# Designing a nanobody against a putative acyl carrier protein

The target is a putative acyl carrier protein from Gammaproteobacteria.

Target sequence: MSDKSQLVELQKQVAEMLNKDAIDADTPLGELGVDSLNVVEVILICEQIYTDVSDPEALIFDEFTTLRDMDAQLLEASDNFA

Starting nanobody, numbered sequentially rather than by an antibody scheme: QVQLVESGGGLVQPGGSLRLSCVASGFSISVYAMNWFRQAPGKEREFVAGVTGVGGTTYYADSVKGRFTVSRDDAKNTVYLQMNSLKPEDTGVYYCKRASKFSSNGLWGQGTQVTVSS

Backbone model:
């Protein structure tokens, strides 16, 4: 099943966190204003949306990662039984 | 084992071109942003160019926009950096990097030397 609704919800909640009307799923997190100080909020948002992933803090992402990349990694994490 | 291996560096005159390759092994690059950094002697590594994992969006440091092109070939597990109109200030060791957590070292290659000199 496609999980496009999870990515759309991730975009919405991260945009709200950043006080933006909308954000693009393909823009690097650093360009959106995500950094080491607020990344914890992004992780918490991922925990709320991707309930099949037991440890989203194990994700590999930084200022060069996009929300689309994170969505793909989260979907892989639920399949790989990490 | 998980590694990145860069190649394609060399000595080139100002205005010249080089194409760097970064081959990944031990993991698939498909869901990770892949970036190029460079480091001149006595300086910190600086971002050069990157390409996102799934969407394939490219982005560049201002100093290289219009001259460098980053691309990926996920089937070959390889990232490329085409460098045109090279300048002496482009001299340095160029490193390939996979996306990493904000607070971690990440996965880096060994680097490939690019020297732009008359």
């Amino acid at each position: 099943m496609s999980d496009k609704s999870q990515l759309v919800e991730l975009q919405k909640q991260v945009a709200e966190m950043l006080n933006k009307d909308a954000i693009d799923a393909d823009t690097p997190l650093g360009e959106l204003g995500v950094d080491s100080l607020n990344v914890v909020e992004v992780i918490l948002i991922c925990e709320q949306i991707y309930t099949d992933v037991s440890d989203p803090e194990a994700l590999i992402f930084d200022e060069f990662t996009t929300l689309r990349d994170m969505d793909a990694q989260l979907l892989e994490a639920s399949d790989n039984f990490a | 084992q998980v590694q990145l291996v860069e190649s394609g560096g060399g000595l080139v005159q100002p205005g010249g071109s080089l194409r760097l390759s970064c081959v990944a092994s031990g993991f698939s690059i498909s869901v990770y942003a892949m970036n190029w950094f460079r480091q001149a002697p006595g300086k910190e590594r600086e971002f050069v160019a990157g390409v996102t994992g799934v969407g394939g969006t490219t982005y560049y440091a201002d100093s290289v926009k219009g001259r460098f092109t980053v691309s990926r070939d996920d089937a070959k597990n390889t990232v490329y950096l085409q460098m045109n109109s090279l300048k002496p200030e482009d001299t340095g060791v160029y490193y390939c990097k996979r996306a990493s957590k904000f607070s971690s070292n990440g996965l880096w290659g060994q680097g490939t030397q690019v020297t732009v000199s008359s």

Nothing here is measured; every structure and every outcome is a prediction.

## Round 1: Ala33Tyr and Tyr59Ser

Binder Ala33, in CDR1, rests against target Phe64, while binder Tyr59, in CDR2, lies against target Pro28. The interaction between the target and the Ala33Tyr/Tyr59Ser variant is predicted to suffer, so the starting design remains the current lead.

The variant cannot be placed reliably on the target. Tyrosine may crowd target Phe64, or serine may be too short to reach the proline; the two effects cannot be separated.

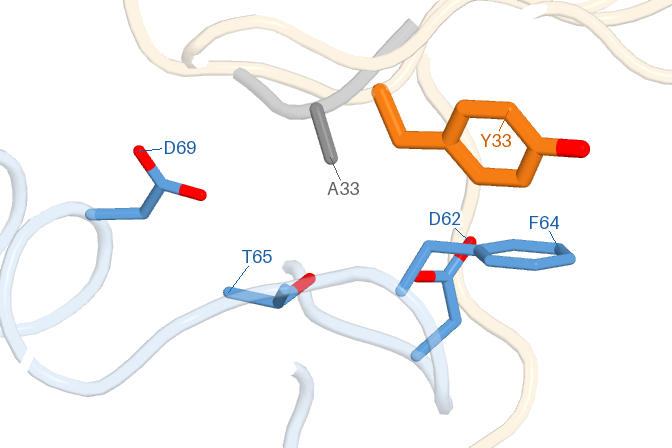
Ala33Tyr near target Asp62, Phe64, Thr65 and Asp69, with the old side chain gray, the new one orange and target residues blue. Here and below, any dashes link polar atoms that lie close in one sampled model; the text follows the consensus of the predictions, so the two can differ.

## Round 2: Ser100His and Phe102Arg

In the binder's CDR3, Ser100 hydrogen-bonds through its backbone to target Asp62, and Phe102 covers a target patch that includes Val34, Val39 and Phe61. The Ser100His/Phe102Arg variant is predicted to bind less tightly than the current lead.

No dependable binding geometry emerges. Arginine may suit that partly hydrophobic patch poorly, although the bulkier histidine could also disturb the loop.

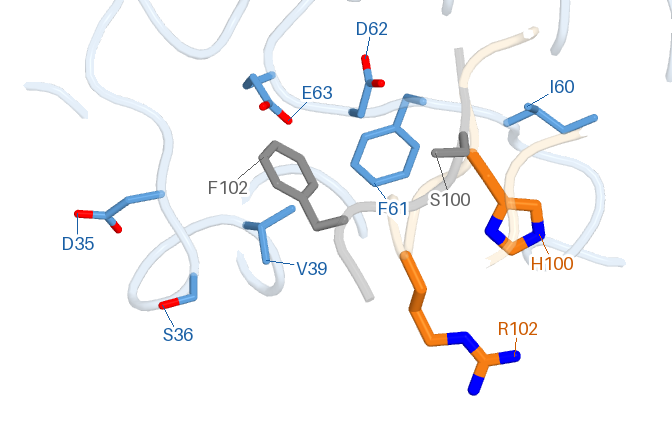
Ser100His and Phe102Arg near target Asp35, Val39, Phe61 and Asp62.

## Round 3: Gly55Arg

Binder Gly55, in CDR2, only grazes target Asp26 and Arg68. For Gly55Arg, the predicted outcome is a gain of affinity, and the variant becomes the current lead.

The new arginine lies against both target residues. It brings a positive charge close to target Arg68, but the added packing and the nearby acidic aspartate probably outweigh that repulsion.

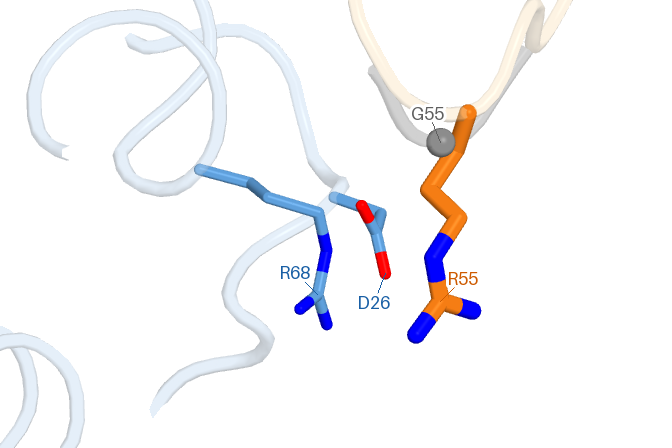
Gly55Arg beside target Asp26 and Arg68.

## Round 4: Tyr32Phe and Ser100Gly

Binder Tyr32, in CDR1, contacts target Ile60 and Gln73, and the backbone of binder Ser100 bonds to target Asp62. With Tyr32Phe and Ser100Gly, the interaction is predicted to benefit, and both substitutions join Arg55 in the current lead.

Phenylalanine keeps the tyrosine's contacts, while glycine forms a hydrogen bond between its own backbone and that of target Phe61. Binder Arg98 now reaches target Ile60, and binder Ala99 reaches target Asp62. Glycine's flexibility may let CDR3 settle closer, but neither substitution can be credited alone.

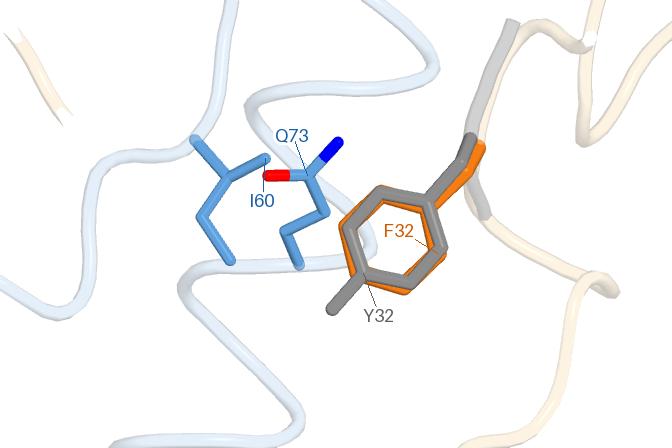
Tyr32Phe beside target Ile60 and Gln73.

## Round 5: Phe32Tyr and Ala99Val

Binder Phe32 touches target Ile60 and Gln73, while Ala99, in CDR3, nestles against target Ile60, Phe61 and Asp62. The Phe32Tyr/Ala99Val complex is predicted to be far weaker than that of the current lead.

Its arrangement is too uncertain to give contacts. Branched valine may not fit where alanine's methyl group sits, though the restored tyrosine hydroxyl could contribute.

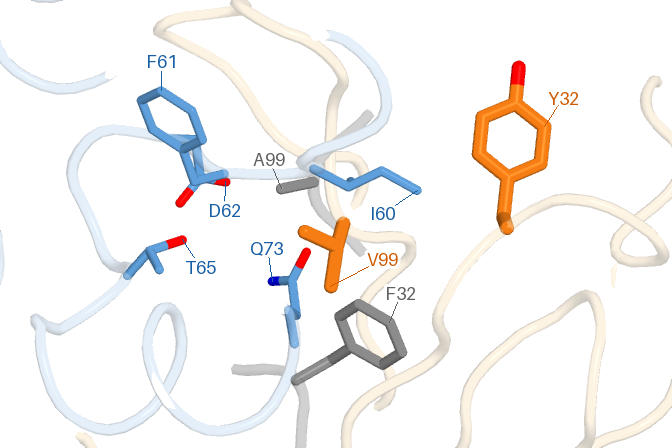
Phe32Tyr and Ala99Val near target Ile60, Phe61, Asp62 and Gln73.

## Round 6: Val31Ile

Binder Val31, in CDR1, leans on Ala72, Gln73 and Glu76 of a target helix, and its backbone hydrogen-bonds to that glutamine. For Val31Ile, the prediction is a loss of affinity, so the current lead keeps valine.

Isoleucine retains the hydrogen bond and the packing against target Ala72 and Gln73, but no longer touches Glu76. The extra carbon may shift how this loop meets the helix in the present design.

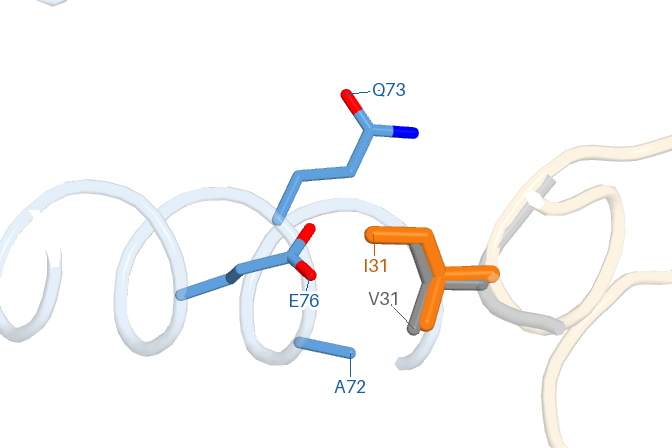
Val31Ile beside target Ala72, Gln73 and Glu76.

## Round 7: Gly100His and Lys101Arg

Binder Gly100 pairs with the backbone of target Phe61, and its CDR3 neighbor Lys101 rests on target Glu57. The interaction with the Gly100His/Lys101Arg variant is predicted to suffer greatly.

The model offers no trustworthy placement. Since arginine preserves the charge, the loss of glycine's backbone freedom is a tempting explanation, but the pair does not isolate it.

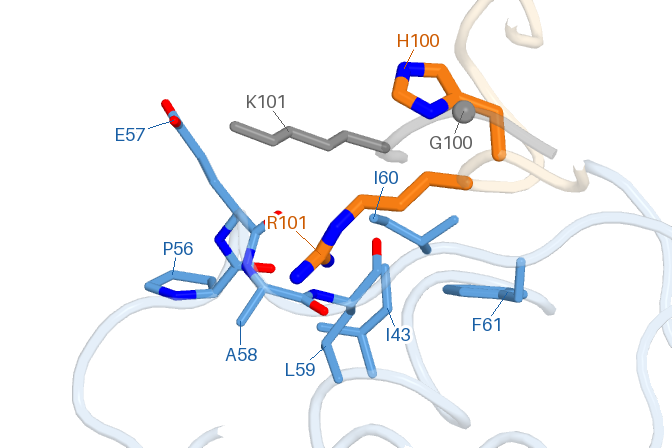
Gly100His and Lys101Arg, laid onto the earlier design's pose, near target Glu57, Ala58, Ile60 and Phe61.

## Round 8: Ala99Glu

Ala99Glu replaces the binder's small side chain against target Ile60, Phe61 and Asp62. The variant is expected to bind far less tightly than the current lead.

Its position on the target is unresolved. Glutamate probably needs more room than the site offers, and it would bring a negative charge near target Asp62. A size limit would also fit the valine result in round 5.

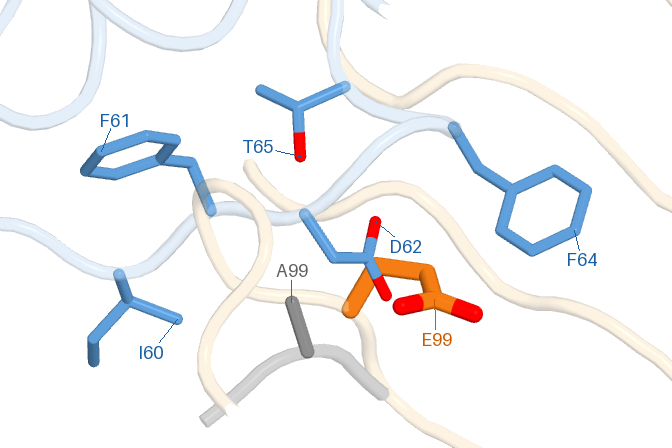
Ala99Glu, laid onto the earlier design's pose, near target Ile60, Phe61 and Asp62.

## Round 9: Phe32Lys

Phe32Lys exchanges the binder's ring against target Ile60 and Gln73 for a flexible, charged chain. The predicted outcome is essentially no change in affinity, and the current lead keeps phenylalanine.

Lysine still touches target Ile60 but leaves Gln73, and binder Phe102 loses contact with target Val39. Lysine's hydrocarbon stem may stand in for the ring, which suggests that aromaticity is dispensable here.

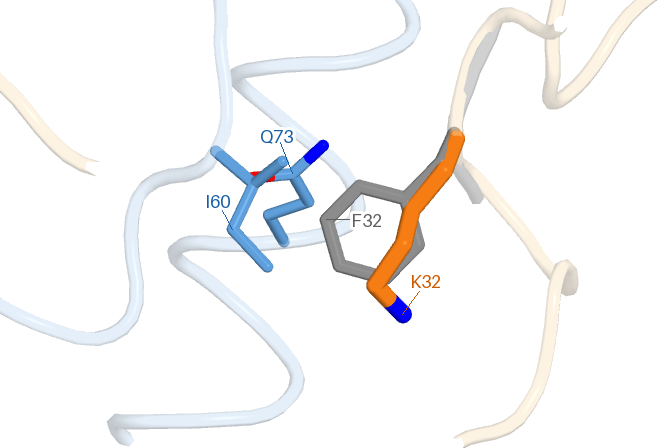
Phe32Lys beside target Ile60 and Gln73.

## Round 10: Tyr59Phe and Lys97Gln

Binder Tyr59 lies on target Pro28, and Lys97, in CDR3, forms a salt bridge with target Asp62. With Tyr59Phe and Lys97Gln, the modelled interaction suffers heavily.

Phenylalanine keeps the proline contact and adds one with target Phe64, whereas glutamine hardly reaches target Asp62. The missing salt bridge is the likelier cause, although the tyrosine hydroxyl disappears at the same time.

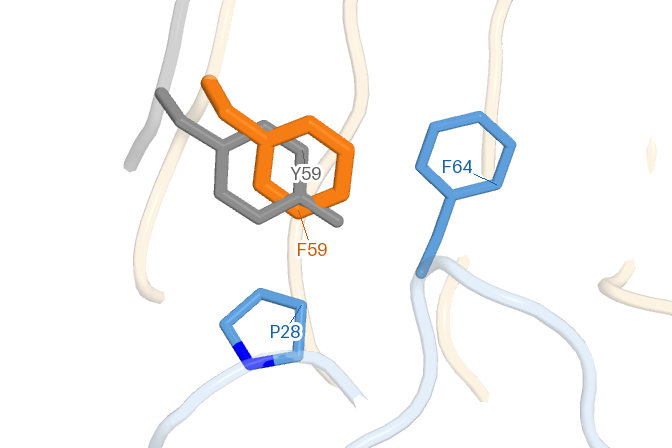
Tyr59Phe beside target Pro28 and Phe64.

## Round 11: Phe32Tyr and Lys101Tyr

Binder Phe32 meets target Ile60 and Gln73, and binder Lys101 meets target Glu57. The Phe32Tyr/Lys101Tyr variant is predicted to bind much less tightly than the current lead.

Binder Tyr32 keeps the same partners, but Tyr101 sits on target Phe61 and Asp62, both of which binder Ala99 loses. The ring at 101 may displace CDR3 from its close fit. A new contact can come at the expense of an existing one.

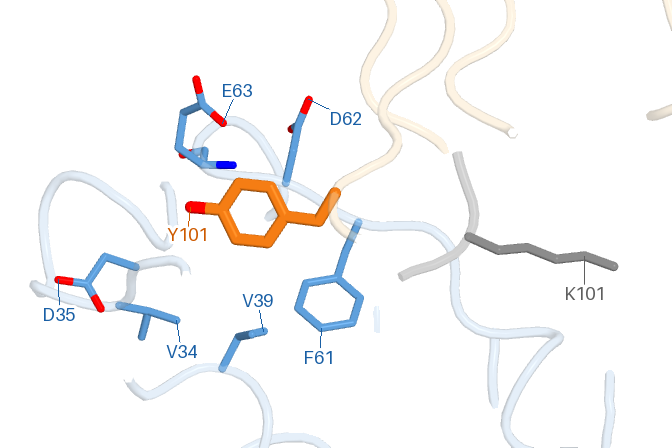
Lys101Tyr, with the old binder laid onto the new pose, near target Val39, Phe61, Asp62 and Glu63.

## Round 12: Gly53Asp and Arg55Lys

In CDR2, the backbone of Gly53 hydrogen-bonds to target Asp69. Binder Arg55 lies against target Arg68 and Asp26, and in the current lead it forms a salt bridge with the latter. For Gly53Asp with Arg55Lys, the predicted outcome is a large loss of affinity.

No reliable complex is obtained. The new aspartate may crowd and repel target Asp69, while lysine, though still positive, may not reproduce arginine's packing.

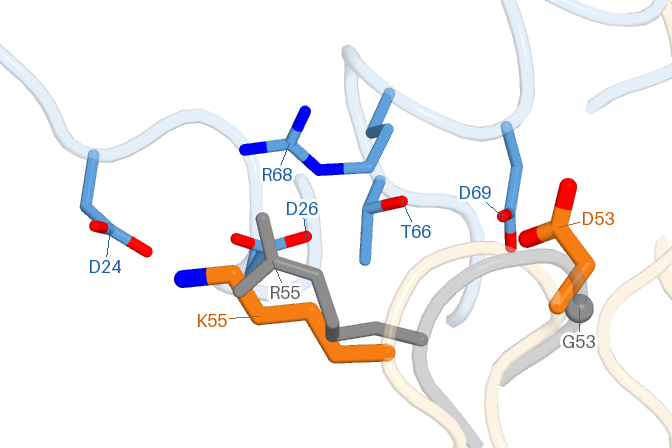
Gly53Asp and Arg55Lys, laid onto the earlier design's pose, near target Asp26, Arg68 and Asp69.

## Round 13: Val31Arg

Binder Val31 contacts target Ala72, Gln73 and Glu76, with a backbone hydrogen bond to the glutamine. The interaction between the target and the Val31Arg variant is predicted to suffer severely.

Arginine touches the same residues and adds a salt bridge to target Glu76, while the backbone bond disappears. The contacts alone do not explain so large a loss. Perhaps this stretch of helix accommodates a compact hydrophobic group more easily than a long, charged one.

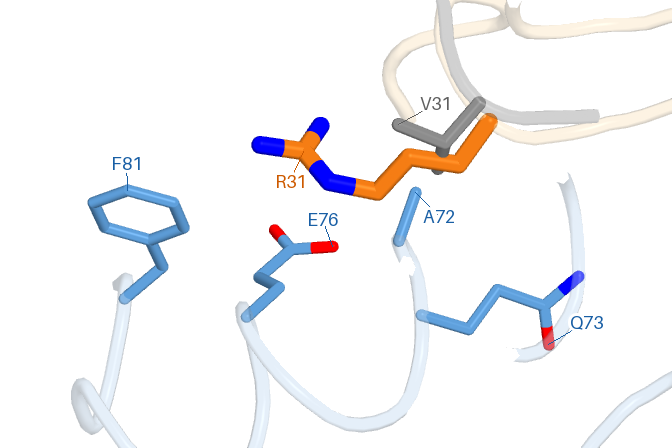
Val31Arg near target Ala72, Gln73, Glu76 and Phe81.

## Round 14: Val31Ile and Phe32Asp

These CDR1 neighbors span two parts of the target: Val31 sits on the helix around target Gln73, and binder Phe32 touches both that residue and target Ile60. The Val31Ile/Phe32Asp variant is computed to bind far less tightly than the current lead.

Its binding mode is uncertain. Isoleucine alone is already unfavorable in this background, and aspartate probably adds to the cost because it lacks the nonpolar surface that phenylalanine or lysine offers target Ile60.

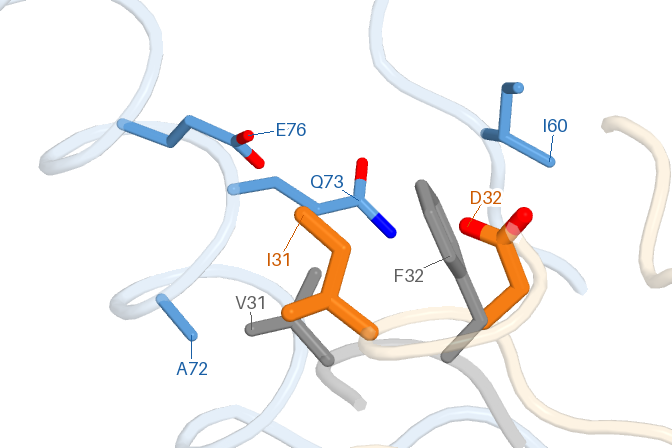
Val31Ile and Phe32Asp near target Ile60, Ala72, Gln73 and Glu76.

## Round 15: Gly53Asn and Lys101Glu

Binder Gly53 bonds through its backbone to target Asp69, and binder Lys101 touches target Glu57. For Gly53Asn with Lys101Glu, the prediction is a steep drop in affinity.

New contacts cannot be assigned with confidence. The reversed charge may repel target Glu57. Position 53 may also have little room for any side chain, which would agree with round 12.

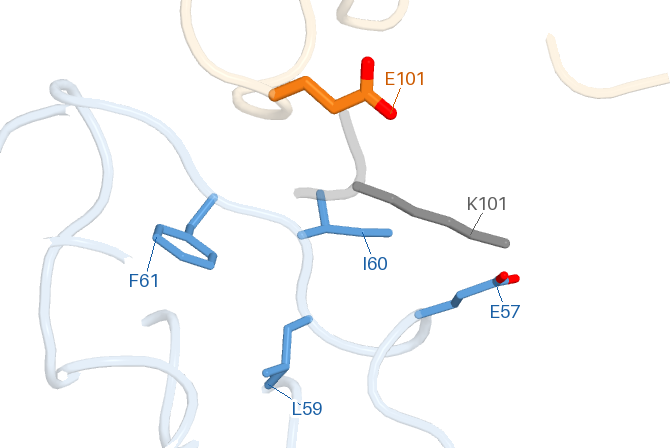
Lys101Glu, laid onto the earlier design's pose, near target Glu57, Leu59, Ile60 and Phe61.

## Round 16: Thr52Asn and Lys101Met

Binder Thr52, in CDR2, sits against target Thr66, and binder Lys101 against target Glu57. With Thr52Asn and Lys101Met, the interaction is expected to suffer badly.

Asparagine only brushes target Phe64, Thr66 and Asp69. Methionine moves to target Ile43 and pairs its backbone with that of target Phe61, while binder Tyr59 leaves target Pro28. The grip of CDR2 appears to loosen, and either substitution could be responsible.

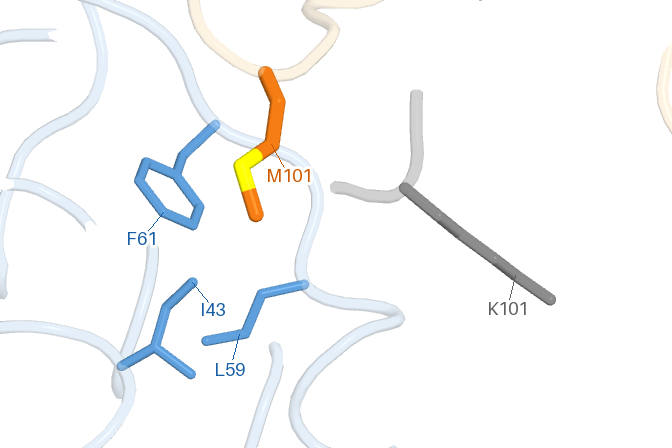
Lys101Met, with the old binder laid onto the new pose, near target Ile43, Leu59 and Phe61.

## Round 17: Arg98Asn and Ala99Val

In CDR3, Arg98 and Ala99 both touch target Ile60, and the alanine also meets target Phe61 and Asp62. The Arg98Asn/Ala99Val complex is predicted to be much weaker than that of the current lead.

The variant finds no convincing orientation. Crowding at position 99 is again plausible, and the shorter asparagine may also give up arginine's packing.

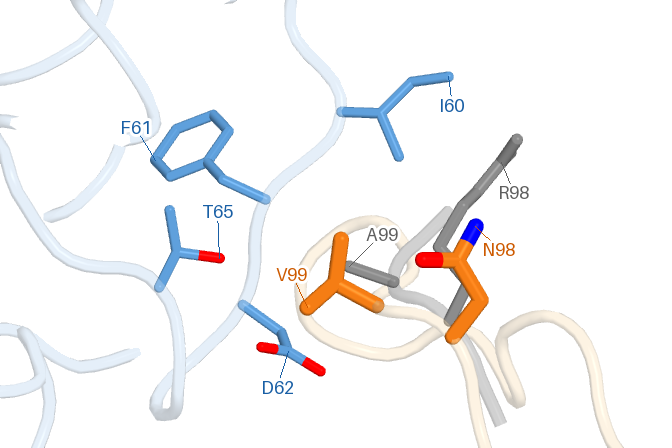
Arg98Asn and Ala99Val near target Ile60, Phe61, Asp62 and Thr65.

## Round 18: Val31Ile and Ser103Gly

Binder Val31 rests on target Ala72, Gln73 and Glu76, whereas Ser103, in CDR3, has no lasting contact with the target. For Val31Ile with Ser103Gly, the predicted outcome is a gain of affinity, and both enter the current lead.

Isoleucine touches target Ala72 and Gln73, without the Glu76 contact or the backbone hydrogen bond. Glycine makes no persistent contact, but binder Lys101 gains one with target Ala58. Because Val31Ile alone is unfavorable in the same background, Ser103Gly appears to make the difference, perhaps by letting CDR3 relax. Whether it would help without isoleucine is untested.

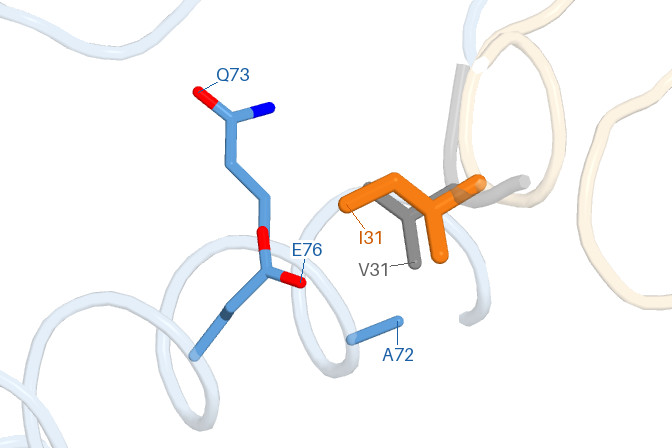
Val31Ile near target Ala72, Gln73 and Glu76.

## Round 19: Asn35Ile

Binder Asn35, in CDR1, lies against target Phe64. The interaction with the Asn35Ile variant is predicted to suffer greatly, and the current lead stands.

Isoleucine still touches that ring, but CDR3 rearranges. Binder Gly100 gains backbone hydrogen bonding to target Asp62 and binder Phe102 reaches target Val34, while binder Ala99 loses target Ile60, Phe61 and Asp62. This resembles the starting arrangement, so the branched side chain may undo the closer fit seen in round 4.

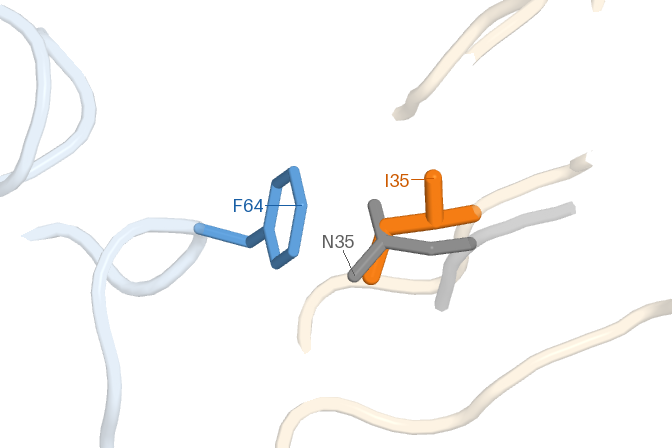
Asn35Ile beside target Phe64.

## The best design

The best design is the lead from round 18, carrying Val31Ile, Tyr32Phe, Gly55Arg, Ser100Gly and Ser103Gly. It is predicted to bind far better than the starting nanobody, and its interface is modelled with moderate confidence.

Final sequence: QVQLVESGGGLVQPGGSLRLSCVASGFSISIFAMNWFRQAPGKEREFVAGVTGVRGTTYYADSVKGRFTVSRDDAKNTVYLQMNSLKPEDTGVYYCKRAGKFGSNGLWGQGTQVTVSS

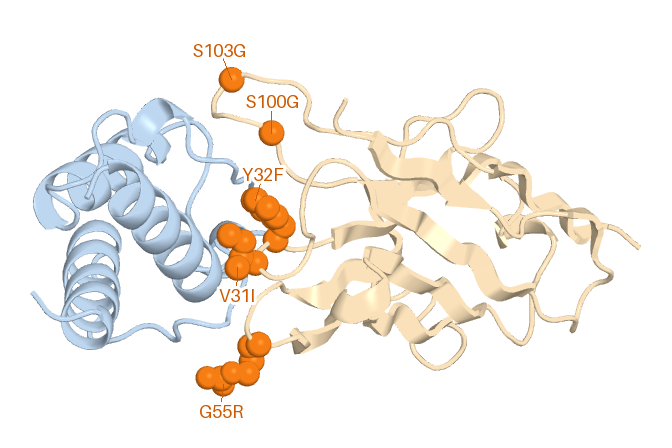
The whole final complex, with the target pale blue, the binder pale orange and the side chains that differ from the start as orange spheres.

## What this target wants from a binder

The predictions favor a CDR3 that lies close along target Ile60, Phe61 and Asp62. On the binder, this means Lys97 for the salt bridge, Arg98 for packing, a small Ala99, and glycine at 100 and 103, probably for flexibility. Binder Phe102 covers the hydrophobic target residues Val39, Val40 and Ile43. Lysine appears preferable at binder position 101, although its replacements are only tested alongside other substitutions.

In CDR2, the favored design keeps Thr52 against target Thr66, the backbones of Gly53 and Val54 bonded to target Asp69, and Tyr59 on target Pro28. Arginine at binder position 55 extends this surface to target Asp26.

In CDR1, the predictions favor a compact hydrophobic residue at 31 and enough nonpolar surface at 32 to meet target Ile60. Binder Asn35 surrounds target Phe64 together with the framework's Phe37 and Phe47, neither of which is varied.

The changes to avoid on the binder are arginine at 31, isoleucine at 35 and glutamate at 99. Paired substitutions also argue, less directly, against aspartate at 32, added bulk at 33, 53, 99 or 100, and removing the charge at 97. An extra salt bridge or hydrophobic contact does not guarantee better predicted binding, especially when it unsettles the surrounding loops.